The target is the divalent-cation tolerance protein CutA from Opitutae.

Target sequence: MANSNPSETREDVTLFVCWTTFDSPEKARIFGQELVNRGIAACVQLDSPIESIYQWKDECCISQEYRLWLKVLGSNLPEARKCLNKLHPYTTPQWIECRAEEVEEKYLKWAKDASNFHGFQNQEPE

Starting minibinder sequence: GISGMSPEEVRRRIEEHIERAEFQAALAVQQEAVRANYEEADEFFRLVFEALDRYERSRRSRR

Structure prediction before any mutation:
């Protein structure tokens, strides 16, 4: 009776916190809205502006960016990655996935209900 | 709504909003296309996104 497939167990209980960045709040907003509209992210949150400090082409760069946080069920991560690769404007976008160790039960249930990527029942349009 | 519109008409509607700098309205049309399962959904999104990027760069240049 033991579940010997850790991936299935992880998908049943696992919400990921992911994030990426954009050079404008409007781009972050419309990307986030798109992933919610597709049912890939349960919700997204746009940060206030941040400063990013990094090495690029042998120079230390400082730029203003806008971080978008996404709550994504593990089962939706493959599709979230596809959307990032196809739709994010950067050649090398930041994308980090952090597995939530624990999620409050009611929030996790809500996130599962909100995350309906290609999981609609097939209903004819009325 | 976009019910019954060809992809070309959806694109034209998006472009009309873009021309007027109405990016949230353009996005709303694109989001309806996603819900209606248009295969062109990625194309429509990129159309809005790239237009917004051009608009923002041109406004930054005027400063």

All structures and outcomes here are computed predictions, with nothing measured at the bench.

The first mutant changes binder alanine 41 to leucine and aspartate 53 to valine, both in helix 3, and its predicted affinity is far lower than the starting design's. Ala41 only grazes target Arg38, while Asp53 lies against target Lys27 and forms a salt bridge with it, despite the nearby like charge of target Asp23. The mutant cannot be placed reliably on the target. Losing the salt bridge is a plausible cause, but the two mutations cannot be judged separately.

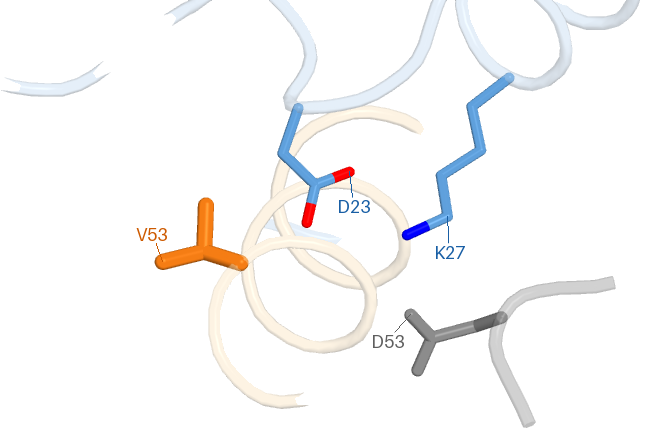
Aspartate 53 to valine, overlaid on the earlier pose, with the old side chain gray, the new one orange, and target Asp23 and Lys27 blue. These views use one predicted model apiece and draw its polar contacts as dashes; the discussion ignores those that don't recur across predictions.

Changing glutamate 56 to tyrosine in the starting design has a negative predicted effect. From helix 3, Glu56 hydrogen bonds to target Ser24 and pairs with target Lys27. The mutant's pose is uncertain, which suggests that these polar contacts are worth more than relief from the repulsion of target Asp23.

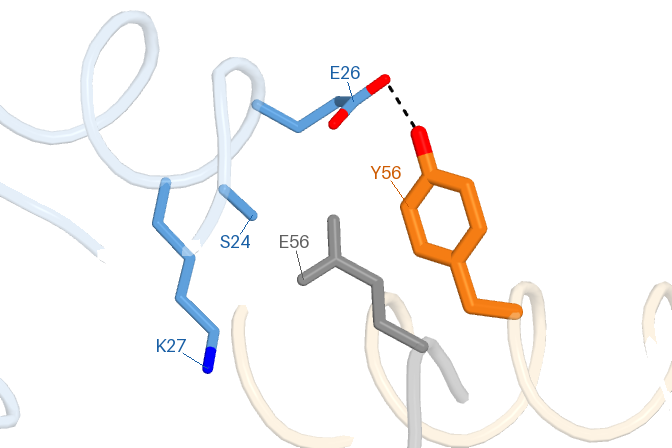
Glutamate 56 to tyrosine, with target Ser24, Glu26 and Lys27.

Mutating leucine 52 to tyrosine, also in helix 3, leaves the prediction about level. Leucine rests against target Glu26 and Lys27, whereas tyrosine keeps only the Glu26 contact. The ring seems tolerated without adding anything, so leucine stays.

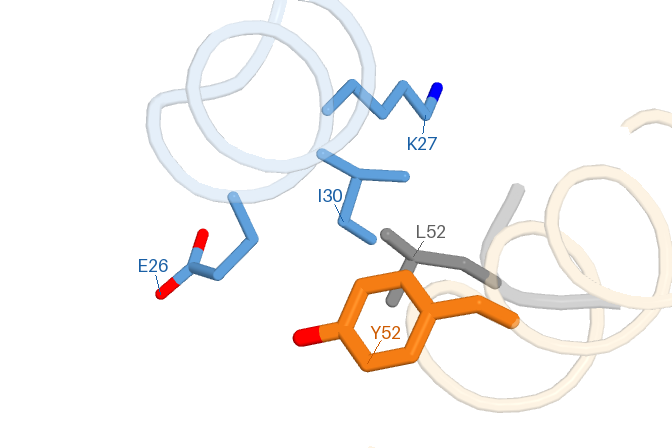
Leucine 52 to tyrosine, beside target Glu26, Lys27 and Ile30.

With aspartate 42 changed to arginine, the binder is predicted to bind far more weakly. Asp42, in helix 3, forms salt bridges with target Arg38 and Lys86 and touches target Leu87. Arginine would bring a long, positive side chain up to those positive groups, and repulsion probably explains why no dependable pose emerges.

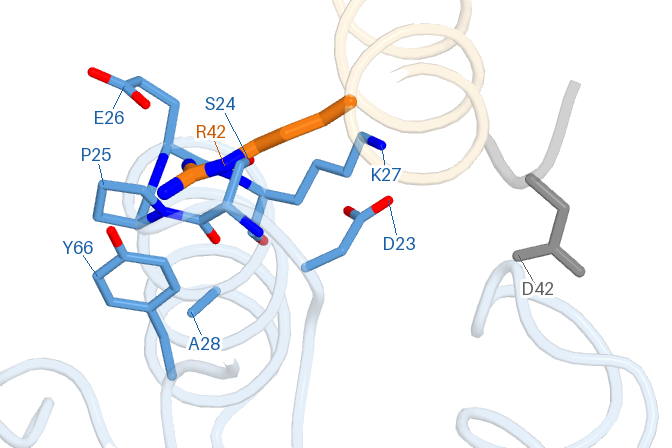
Aspartate 42 to arginine, overlaid on the earlier pose, with target residues including Asp23, Glu26, Lys27 and Tyr66.

Aspartate 42 to glutamine also comes out far behind in the prediction. Glutamine can hydrogen bond but has no charge to pair with target Arg38 and Lys86, and the binder's placement is again unclear. Polarity alone appears insufficient here.

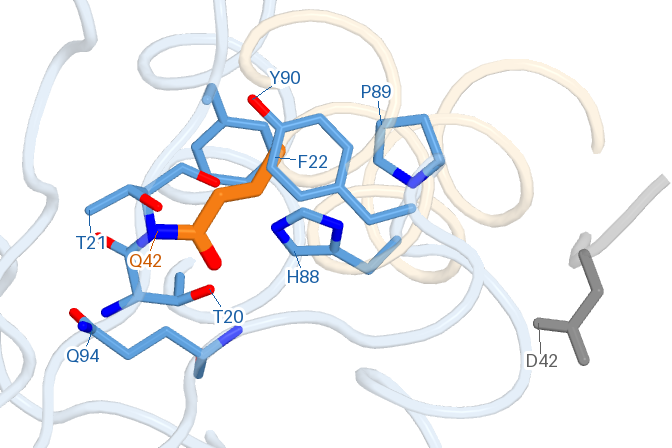
Aspartate 42 to glutamine, overlaid on the earlier pose, with target residues including Phe22, His88, Pro89 and Tyr90.

In helix 2, glutamine 30 to asparagine ranks far lower than the starting design. Gln30 hydrogen bonds to target Glu34, while the mutant has no trustworthy pose. The shorter amide may fall short of that partner, and asparagine is also a poorer helix former, so the cost need not come from the hydrogen bond alone.

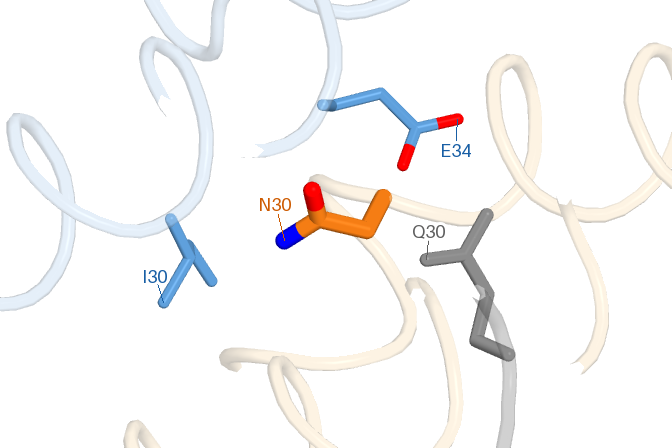
Glutamine 30 to asparagine, overlaid on the earlier pose, near target Ile30 and Glu34.

For aspartate 42 to glutamate, predicted affinity is lower. The charge that pairs with target Arg38 and Lys86 is preserved, and the drop is smaller than with arginine or glutamine, but the pose is still uncertain. Together these mutants suggest that the site needs both a negative charge and aspartate's short reach.

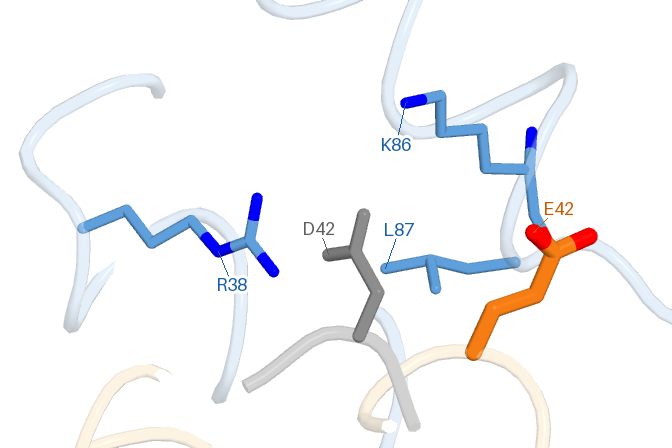
Aspartate 42 to glutamate, with target Arg38, Lys86 and Leu87.

The predicted effect of glutamine 24 to phenylalanine, in helix 2, is negative. Gln24 makes only glancing contact with target Arg29, and the mutant cannot be positioned with confidence. The contacts do not explain this loss.

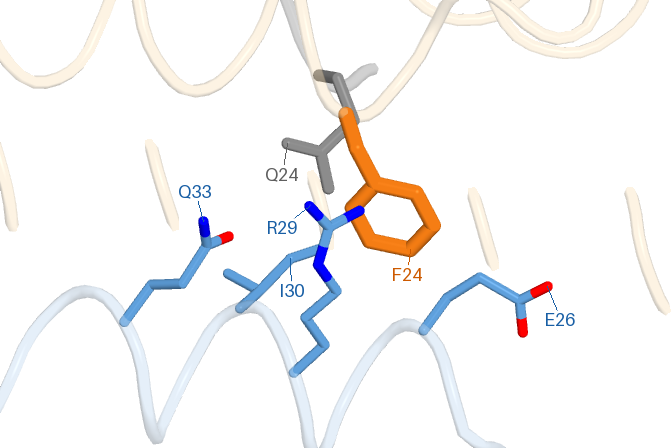
Glutamine 24 to phenylalanine, near target Glu26, Arg29, Ile30 and Gln33.

A double mutant, valine 34 to methionine and phenylalanine 45 to leucine, is predicted to bind more weakly. Val34 in helix 2 leans on target Arg38, and Phe45 in helix 3 nestles among target Ile30, Phe31, Glu34 and Leu87. The new contacts cannot be read reliably. Leucine may underfill this largely hydrophobic patch, or methionine may crowd the arginine, but neither mutation is tested alone.

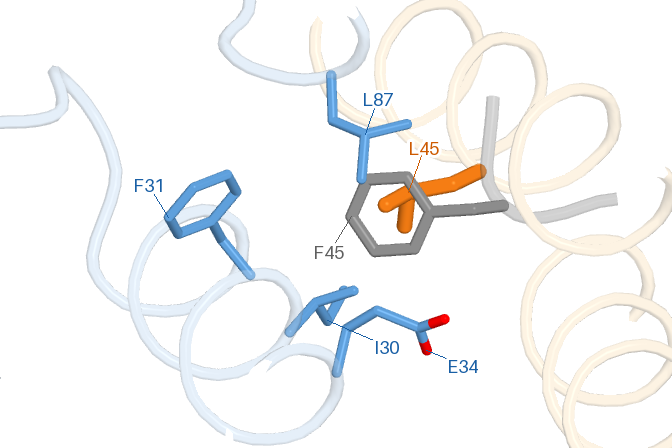
Phenylalanine 45 to leucine, among target Ile30, Phe31, Glu34 and Leu87.

Changing the binder's asparagine 37 to glycine, in the loop between helices 2 and 3, has a large positive predicted effect. Neither residue holds a steady contact with the target. Elsewhere, however, binder Gln24 gains a hydrogen bond to target Gln33, and binder Gln31 gains one to that residue's backbone. Glycine allows unusual backbone angles, so it may ease the turn and let helix 2 settle against the target. This mutant becomes the best design so far, and Gly37 is carried forward.

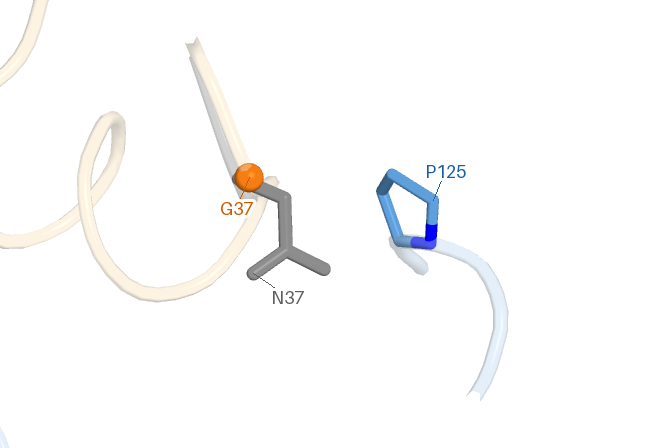
Binder asparagine 37 to glycine, with target Pro125.

On this new background, leucine 52 to phenylalanine comes out behind in the prediction. The ring keeps the contact with target Glu26 but trades target Lys27 for Ile30. Meanwhile, binder Gln24, Leu27 and Gln31 all lose their contacts with target Gln33. The bulkier side chain may shift the binder enough to loosen helix 2, although the similarly sized tyrosine is tolerated in the starting design, which has no such contacts to lose.

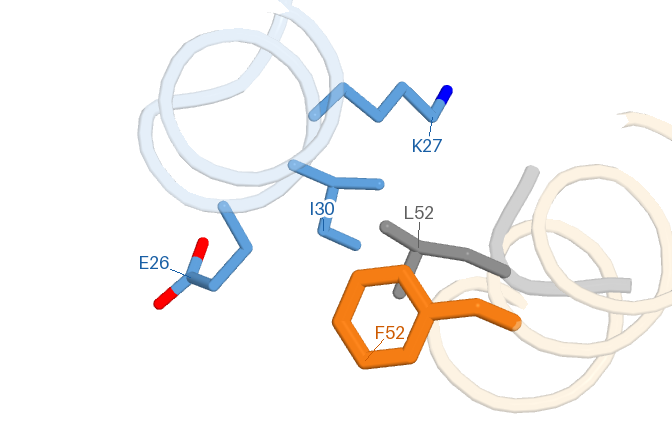
Leucine 52 to phenylalanine, beside target Glu26, Lys27 and Ile30.

Glutamine 30 to tyrosine ranks lower than the best design so far. Tyrosine retains the hydrogen bond to target Glu34 and also lies against that residue, while binder Phe49 gains contact with target Leu87. Yet binder Gln24, Leu27 and Gln31 again let go of target Gln33, which appears to outweigh the gains.

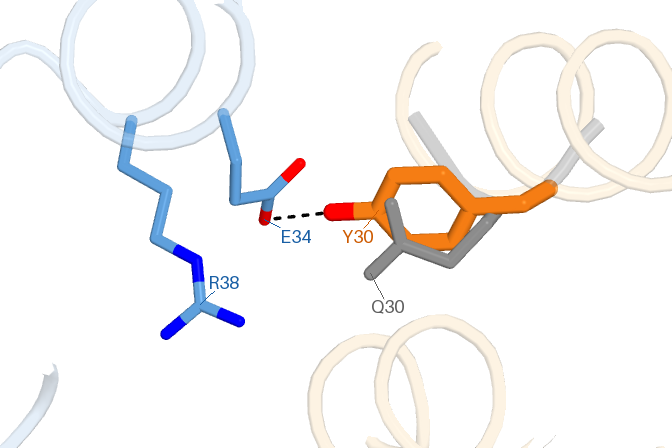
Glutamine 30 to tyrosine, with target Glu34 and Arg38.

Combining glutamine 30 to valine with glutamine 31 to methionine gives higher predicted affinity. Val30 gives up the hydrogen bond to target Glu34 and only brushes it. Met31 loses glutamine's bond to the backbone of target Gln33, but still lies against target Asn37 and hydrogen bonds to it through its own backbone. The lost bonds are thus dispensable in this combination, though the contacts do not explain the gain and neither mutation can take sole credit. Both join Gly37 in the best design so far.

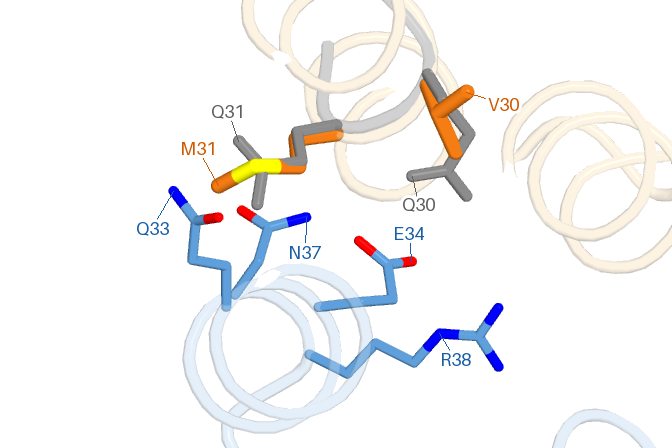
Glutamine 30 to valine and glutamine 31 to methionine, with target Gln33, Glu34, Asn37 and Arg38.

With phenylalanine 49 changed to methionine in helix 3, the binder is predicted to bind more tightly. Phenylalanine touches target Phe22, Lys27, Ile30 and Pro89, and methionine keeps all of these except Phe22. A flexible hydrophobic chain may fit this surface more comfortably than a rigid ring. Met49 is carried forward.

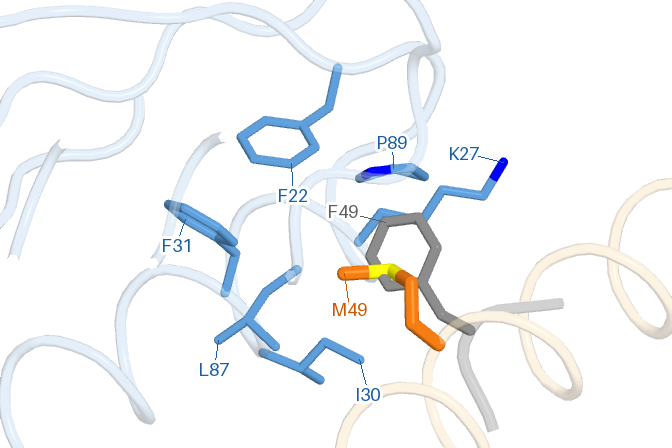
Phenylalanine 49 to methionine, with target residues including Phe22, Lys27, Ile30 and Pro89.

Arginine 46 to aspartate together with methionine 49 to alanine falls far behind in the prediction. In the best design so far, Arg46 in helix 3 hydrogen bonds to the backbone of target Lys86, and Met49 covers target Lys27, Ile30 and Pro89. The mutant finds no convincing pose. Aspartate cannot replace arginine as a hydrogen bond donor, and alanine probably leaves a gap, so either or both could be responsible.

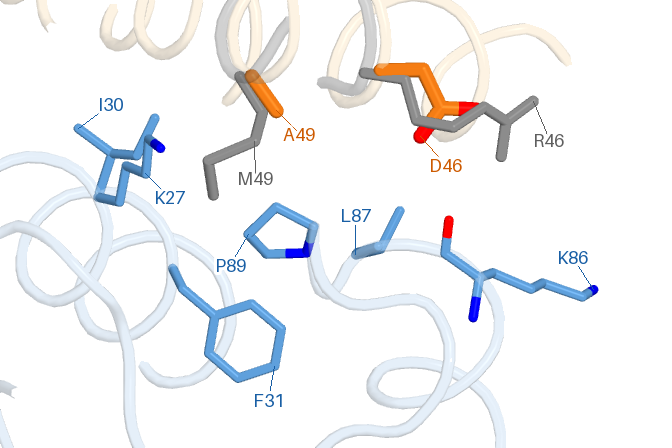
Arginine 46 to aspartate and methionine 49 to alanine, overlaid on the earlier pose, with target residues including Lys27, Ile30, Lys86 and Pro89.

Methionine 31 to arginine gives far lower predicted affinity. Arginine still rests against target Asn37, but the hydrogen bond from its own backbone disappears, as does the one from binder Arg35 to the same asparagine. A long, charged side chain one helical turn from Arg35 may repel that neighbour and disturb both bonds. Met31 stays.

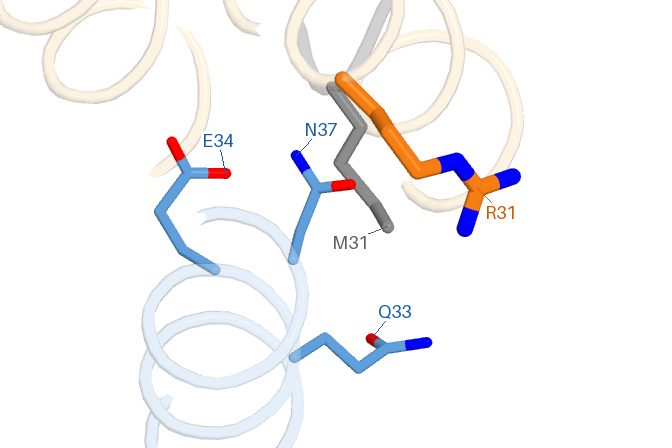
Methionine 31 to arginine, near target Gln33, Glu34 and Asn37.

The best design overall carries Val30, Met31, Gly37 and Met49. It ranks far higher than the starting design, and its interface is predicted with confidence.

Final sequence: GISGMSPEEVRRRIEEHIERAEFQAALAVVMEAVRAGYEEADEFFRLVMEALDRYERSRRSRR

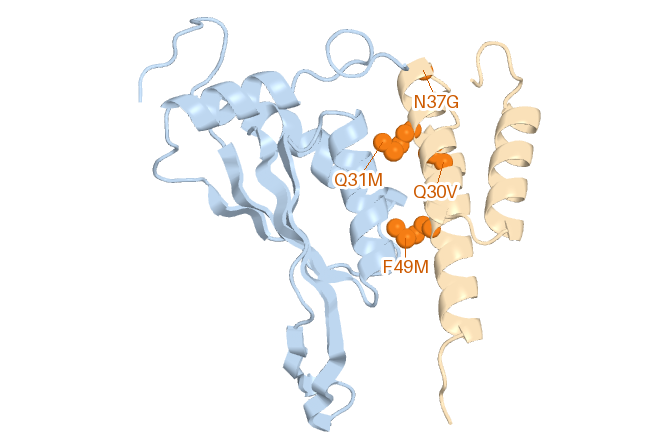
The whole final complex, with the target pale blue, the binder pale orange and the side chains that differ from the start as orange spheres.

Against CutA, the predictions favor a hydrophobic centre flanked by matched charges. Binder Leu27, Phe45 and Met49 gather around target Ile30, with methionine preferred to phenylalanine at 49. On one side, binder position 42 needs a short acid facing target Arg38 and Lys86, while binder Arg46 reaches the target's backbone. On the other, binder Asp53 and Glu56 pair with target Lys27, and leucine suffices at 52.

Along helix 2, the favored arrangement keeps binder Gln24 and Leu27 on target Gln33, and binder Met31 and Arg35 on target Asn37, with valine at 30 and glycine in the following loop. The predictions argue against lengthening, neutralising or reversing the binder's acid at 42, against asparagine at 30 and arginine at 31, and against the paired mutations that shrink Phe45 or Met49 or remove Asp53. Aromatic replacements at binder positions 24, 30, 52 and 56 are also best avoided, since those tried bring a predicted loss or no gain.